User: How can a binder grip a surface that mixes greasy side chains with exposed backbone and positive charge? My target is a GFA family protein from Cyanophyceae, and my starting design is a 94-residue minibinder.

Target: MSTSFTGGCMCGAIRYECSAKPIAMGLCHCRDCQRATGSAFAAALMVPRNTVTILGEVKYYEVIGDSGNPISRGFCAHCGSRLFGSRANADFISIQAGSLDDPSWFKPQVDLYVSSAQPWDHLNPDLIKFAKSLPPNNSNASDV

Starting binder: DDDDDDFYSVERYLERLKLIKKIYKDNGYSKEDLDEVLEKLAKYDPKDFYKDDDEDSESAKAEKILRILRFAYSFDFEFDEEDLEKIIEFLERR

The two are predicted to dock like this:
């Protein structure tokens, strides 16, 4: 039997149902994720794209990521809720955990970009963490 | 029938590993440490995932790392050498 879950935006204009278990769950503390969520991090779960049925019109904001690939972030234009993210042509999409109807089962497995985490961001010490490394000679060197 | 999700997990593990190998090779990551991670992941028989529910088992740790690599790719995160060494240490930890 497949497991399913549901969610949507704050105003109800967008609803989704997913017919698969999440294949990964995590937190991303990068500056883009902070700006996109208006918070300390993005909390997201990954599912295969073809397991998600969406009702309502999702608006997307696209940027070019650090690797040169387009990153697309889906939101509700009526209420502003962040819902989805994906890379171009990806078989998988991310779903913002805060958009789940029942977010209590969300259990992140990893922290990404912890070197970008703000001082007020309380990190769970039990999660495996990856930072984006600082430059080797200290970024505050002022003689150049 | 208790093999629907587990069967898909086994097939998805092998497909994820193949995709991760392609993605990281195409993007020019550090070859030595990345090759070590991928070699460790490839030596697990995914059929053993059905037999072992211990979170500390080698197969459970391998599946966790594969999921982490997939998540990181989706967020455009590039592992450096220190990150890859951390992954290797996790896979070797008892």

Expert: It has to cover nonpolar patches while giving partners to the polar groups it shields from water. All structures and outcomes here are computed, not measured. Each candidate carries binder substitutions and is compared with the incumbent, the best design so far.

User: Is Y73→K likely to strengthen binding?

Expert: No, it is predicted to weaken it greatly. Binder Y73, in helix 4, lies against target R87. Lysine may repel that arginine, though the candidate has no reliable pose to inspect.

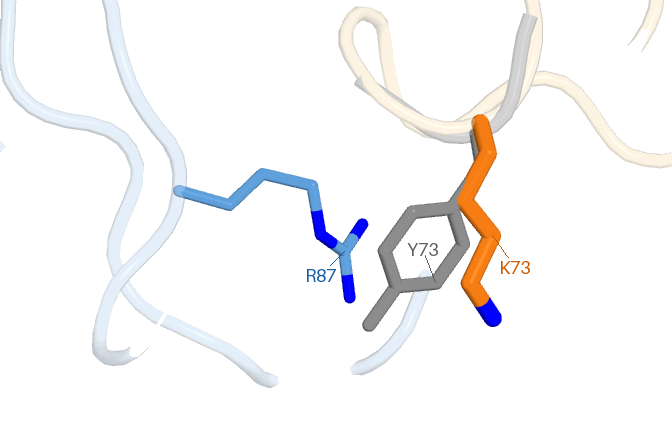
Y73→K beside target R87, with the old side chain gray, the new one orange and target residues blue. In every panel, a dashed line is a polar contact in that particular model; the text goes by what most predictions agree on, which may be fewer bonds.

User: Could F75→R, E82→I, D83→E and I87→T give a tighter hold?

Expert: No, a much looser hold is expected. Binder F75 nestles against target C28, C33, A44 and S94, while D83 and I87 in helix 5 meet target F130. Burying a charge at 75 could be costly, but the placement is uncertain and no substitution is isolated.

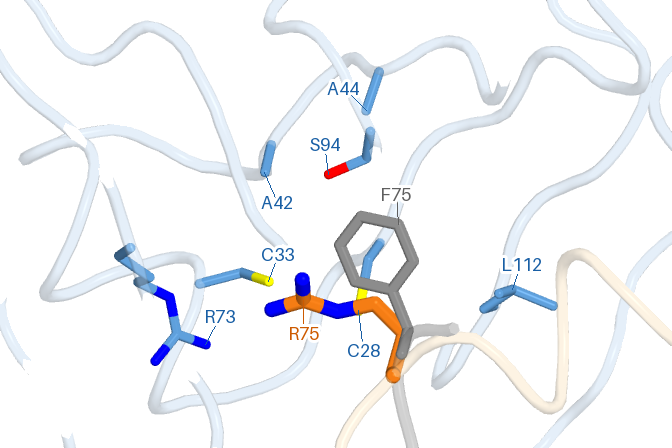
F75→R with target C28, C33, A44 and S94.

User: Is F77→Y a favourable change?

Expert: It is predicted to be neutral, so the starting design stays. Either ring at this loop position contacts target L112, Y113 and F130. Tyrosine adds a hydrogen bond to the target's K132 backbone, perhaps offset by binder D76 losing one to target Y113.

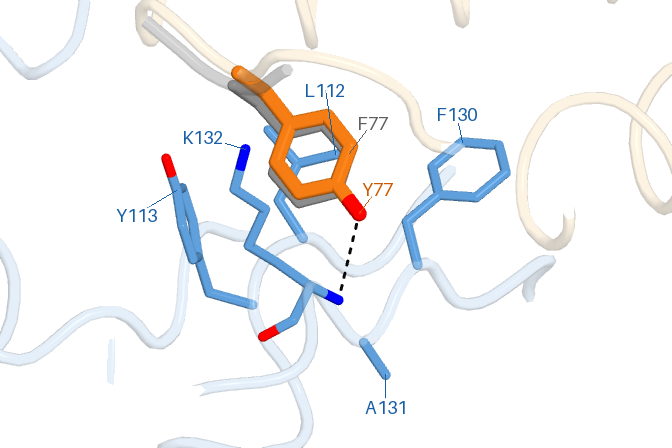
F77→Y with target L112, Y113, F130 and K132.

User: Are F71→W, A72→F, F75→A and F79→W likely to strengthen binding?

Expert: No, predicted binding is far weaker. Binder F71 covers target strand residues including A24, G26 and V110, and A72 meets target L112. Enlarging both while removing the F75 ring may spoil the fit, but no dependable arrangement emerges.

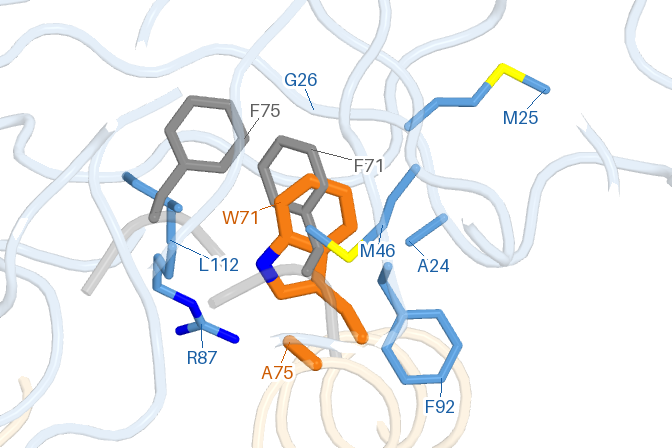
F71→W and F75→A with target A24, G26, M46 and L112.

User: Could A72→L, F77→L, F79→Y and D80→E tighten the hold?

Expert: No, the modelled hold is far looser. The original loop sets F77 and F79 against target F130, and D80 hydrogen-bonds to target S133. Losing a flat ring at 77 may matter, although the new contacts cannot be trusted.

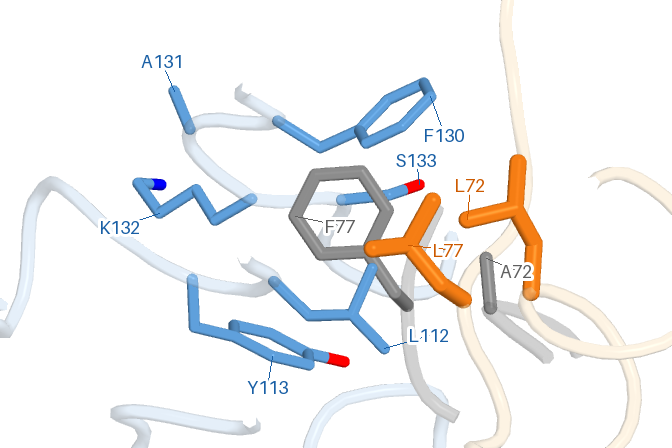
F77→L and A72→L with target L112, Y113 and F130.

User: Are I68→E, S74→M, F77→I and D83→W favourable?

Expert: No, the prediction is strongly unfavourable. Binder I68 sits among target V110, I128 and F130, a nonpolar setting that presumably suits glutamate poorly. With simultaneous changes and an unsettled pose, the cause stays open.

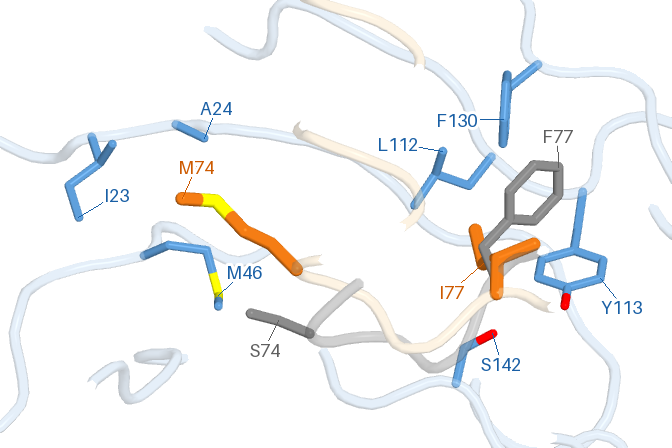
F77→I and S74→M with target M46, L112, Y113 and F130.

User: Are R70→F, F77→Y, E78→I and K86→I likely to strengthen binding?

Expert: Yes, the predicted gain is large, and this becomes the incumbent. In helix 4, F70 keeps arginine's contact with target F92 and adds target I23 and M46. In helix 5, I86 trades a hydrogen bond to the target's K129 backbone for contact with its I128 and F130. Y77 and the I78 backbone both hydrogen-bond to target K132. Wider nonpolar coverage plausibly helps, but no single substitution earns the credit, and F77→Y alone is neutral.

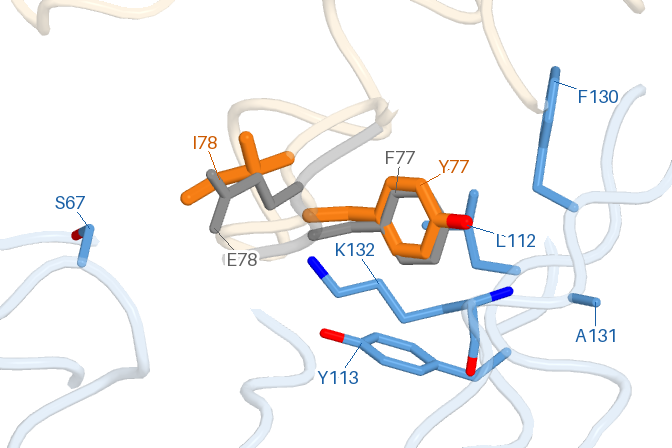
F77→Y and E78→I with target S67, Y113, F130 and K132.

User: Could I65→L give a tighter hold?

Expert: No, a looser one is predicted. In helix 4, I65 only grazes target I128, and leucine makes no lasting contact. Binder R67 also leaves target A24, but these small shifts do not clearly explain the loss.

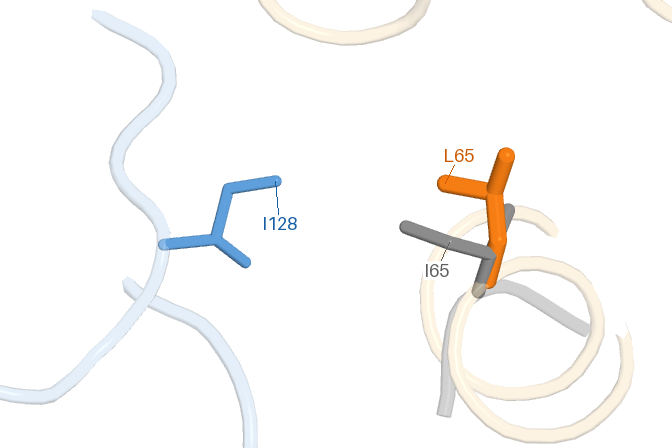
I65→L with target I128.

User: Is D83→N favourable?

Expert: It is computed as neither favourable nor harmful, and is not kept. Both side chains rest on target F130, suggesting that the charge matters little here.

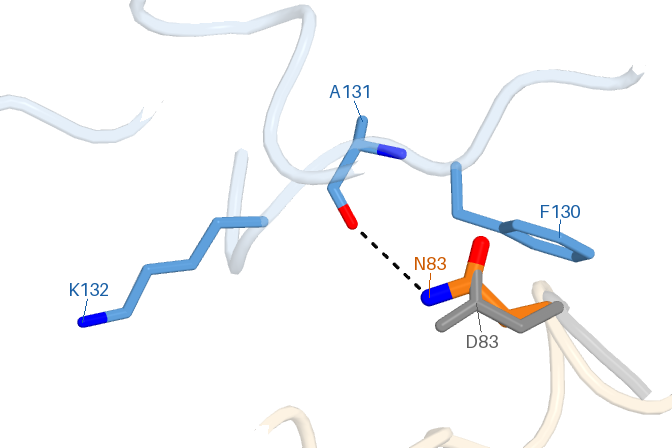
D83→N with target F130, A131 and K132.

User: Is Y73→R likely to strengthen binding?

Expert: No, it is expected to weaken it. Tyrosine both leans on target R87 and hydrogen-bonds to it. Arginine instead brings a like charge close, so repulsion is a reasonable inference, as with lysine.

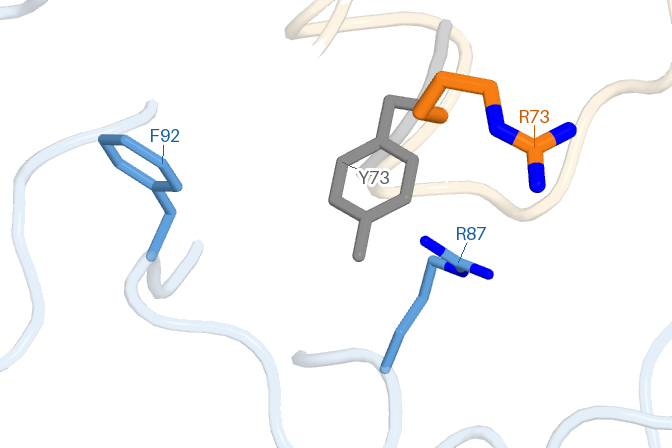
Y73→R with target R87 and F92.

User: Could F71→Y tighten the hold?

Expert: No, the predicted hold stays similar, and F71 remains. Tyrosine keeps much of the ring's contact and hydrogen-bonds to the backbone of target G26 and A44. Those bonds may only repay the cost of taking its hydroxyl out of water.

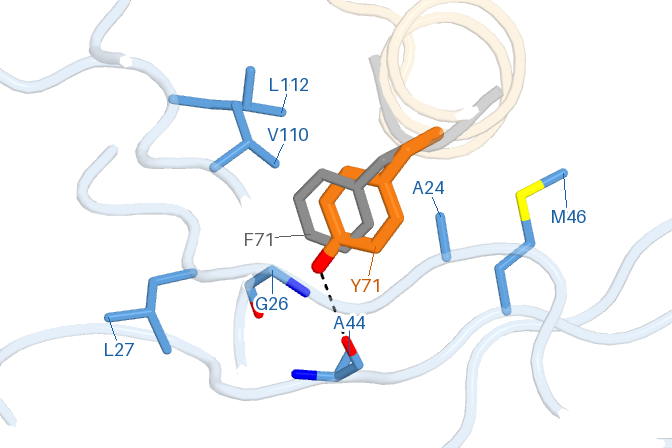
F71→Y with target A24, G26, A44 and V110.

User: Are Y8→D, F71→Y, Y73→M and Y77→F favourable together?

Expert: No, they are predicted to be very unfavourable. M73 scarcely reaches target R87, F77 cannot make tyrosine's bond to target K132, and D8 loses a faint contact with target P22. Since F71→Y alone is neutral, the other changes or their combination probably account for the drop.

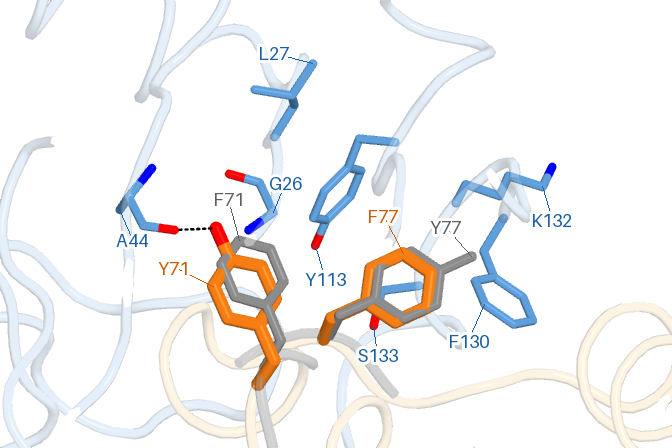
F71→Y and Y77→F with target G26, A44, F130 and K132.

User: Are F7→M, I23→M, N27→G and A72→G likely to strengthen binding?

Expert: No, modelled binding weakens. Binder position 7 loses its contact with target I23, and the binder's own position 23 leaves target F92. Glycines may also destabilise helices 1 and 4, though these effects cannot be separated.

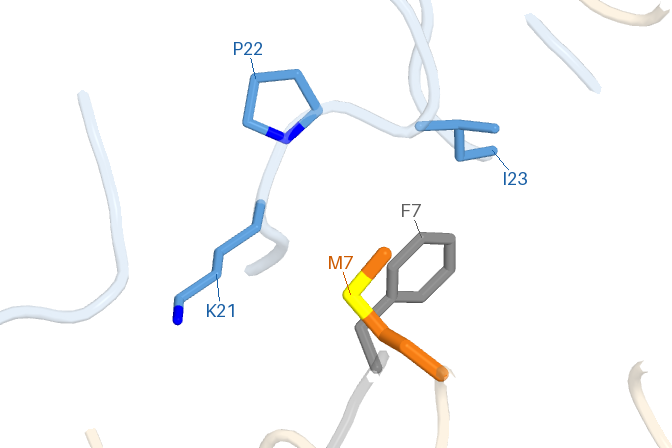
F7→M with target K21, P22 and I23.

User: Could S74→Q give a tighter hold?

Expert: Yes, a tighter hold is predicted, making this the incumbent. Serine in helix 4 touches only target M46. Glutamine also reaches target F92 and S94 and hydrogen-bonds to the target's G85 backbone. Its length seems to fill spare room while its amide finds a polar partner.

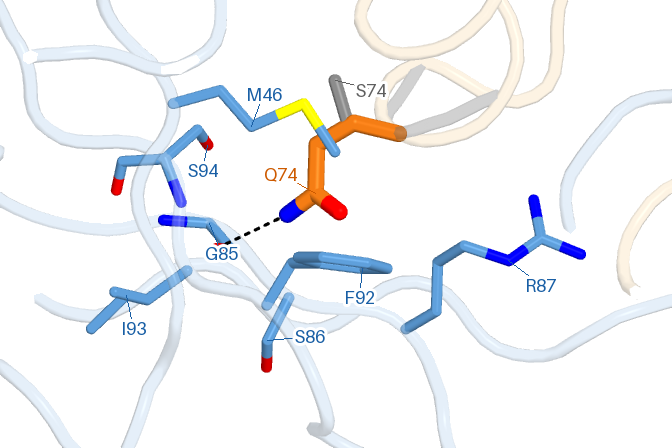
S74→Q with target M46, G85, F92 and S94.

User: Are I23→M, F70→T, Y73→E and F75→M favourable?

Expert: No, they are computed to be strongly unfavourable. T70 gives up target I23 and M46, and M75 leaves the pocket around target C28 and C33 for target L112. E73 forms a salt bridge with target R87, which apparently cannot make up for the lost aromatic contacts.

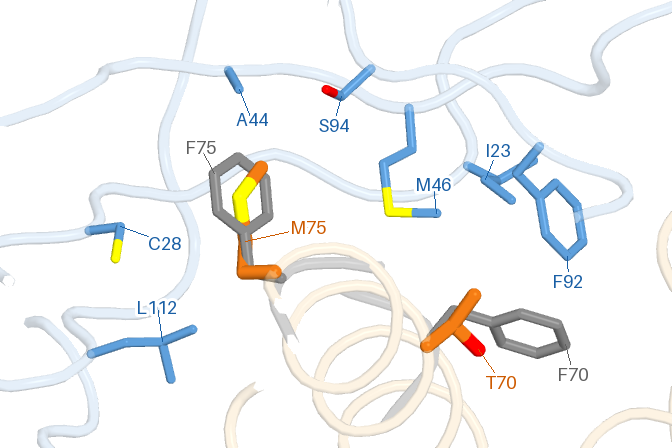
F75→M and F70→T with target I23, C28, M46 and L112.

User: Are D1→A, Y8→E, N27→S and Y73→R likely to strengthen binding?

Expert: No, much weaker binding is predicted. In this incumbent, Y8 touches target I23 and N27 hydrogen-bonds to target R87. Both contacts vanish, and R73 again puts positive charge near that arginine. Each could contribute.

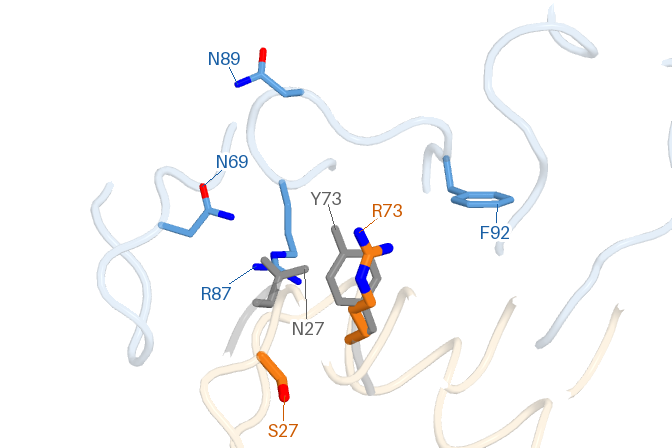
Y73→R and N27→S with target N69, R87 and F92.

User: Could R67→Q tighten the hold?

Expert: No, the expected hold is similar, so R67 stays. Glutamine in helix 4 still touches target A24 but lacks arginine's hydrogen bonds to the backbone of target P22 and I23. Those bonds may add little overall.

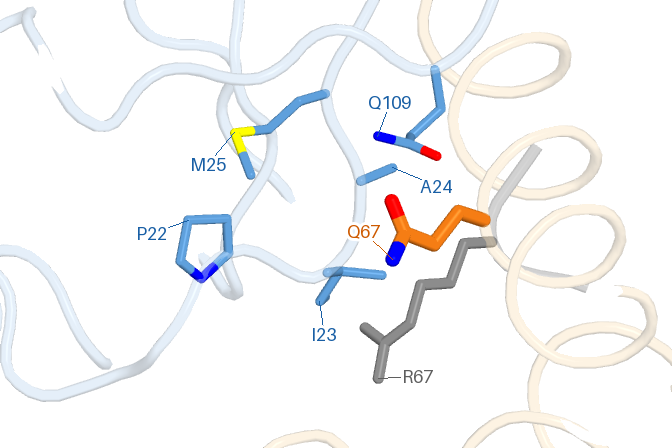
R67→Q with target P22, I23 and A24.

User: Is Y8→V a favourable change?

Expert: No, it is predicted to be highly unfavourable. This loop tyrosine rests on target I23, and the shorter valine makes no persistent contact. That loss alone hardly explains so large a drop.

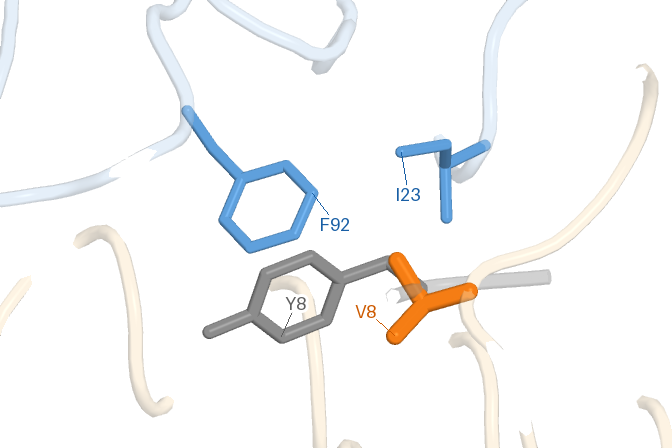
Y8→V with target I23 and F92, the old binder overlaid on the new pose.

User: Are I23→L, Q74→Y, Y77→F and F90→M likely to strengthen binding?

Expert: No, they are predicted to weaken it. Y74 hydrogen-bonds to the backbone of target G85, S86 and S94, and M90 keeps contact with target I128. However, L23 leaves target F92, F77 loses the bond to target K132, and binder D76 loses its bonds to the backbone of target D66 and S67. Local gains may come at the neighbours' expense.

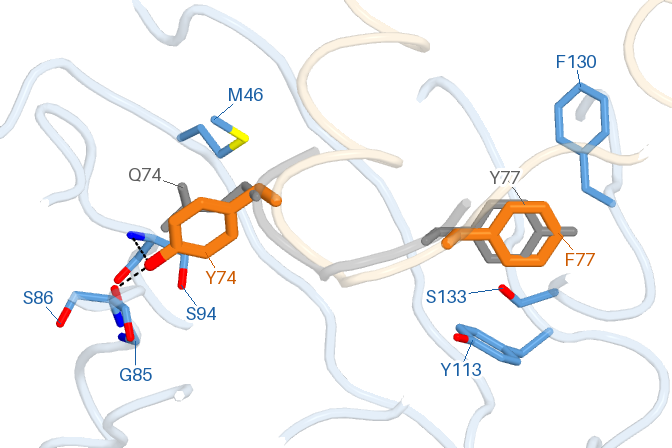
Q74→Y and Y77→F with target G85, S86, S94 and F130.

User: Which design comes out best?

Expert: The incumbent carrying R70→F, S74→Q, F77→Y, E78→I and K86→I. It is predicted to bind far better than the start, with a confidently modelled interface.

Final binder: DDDDDDFYSVERYLERLKLIKKIYKDNGYSKEDLDEVLEKLAKYDPKDFYKDDDEDSESAKAEKILRILFFAYQFDYIFDEEDLEIIIEFLERR

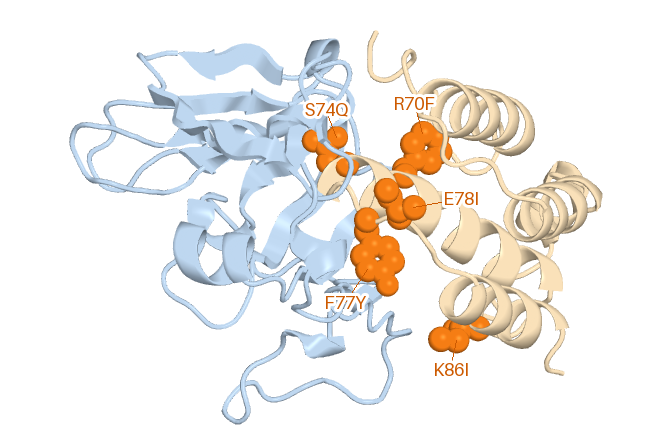
The final complex, with the target pale blue, the binder pale orange and side chains that differ from the start as orange spheres.

User: What does this target want from a binder?

Expert: The predictions favour an aromatic face on helix 4: F70 against target I23, M46 and F92, phenylalanine or tyrosine at 71 across the strands, and F75 beside target C28 and C33. Nonpolar I68, I86, I87 and F90 cover the patch around target I128 and F130, with a ring at 77 alongside. Several of these preferences rest only on grouped substitutions.

They also favour polar groups with partners: Q74 reaching the target's G85 backbone, and Y73, N27 and D76 around target R87. Single substitutions support glutamine at 74 and keeping Y8, I65 and Y73.

They argue against positive charge at 73 and, less directly, against charging nonpolar contacts or stripping away interface rings. Extra hydrogen bonds alone do not ensure better predicted binding, so weigh each against what the rest of the interface loses.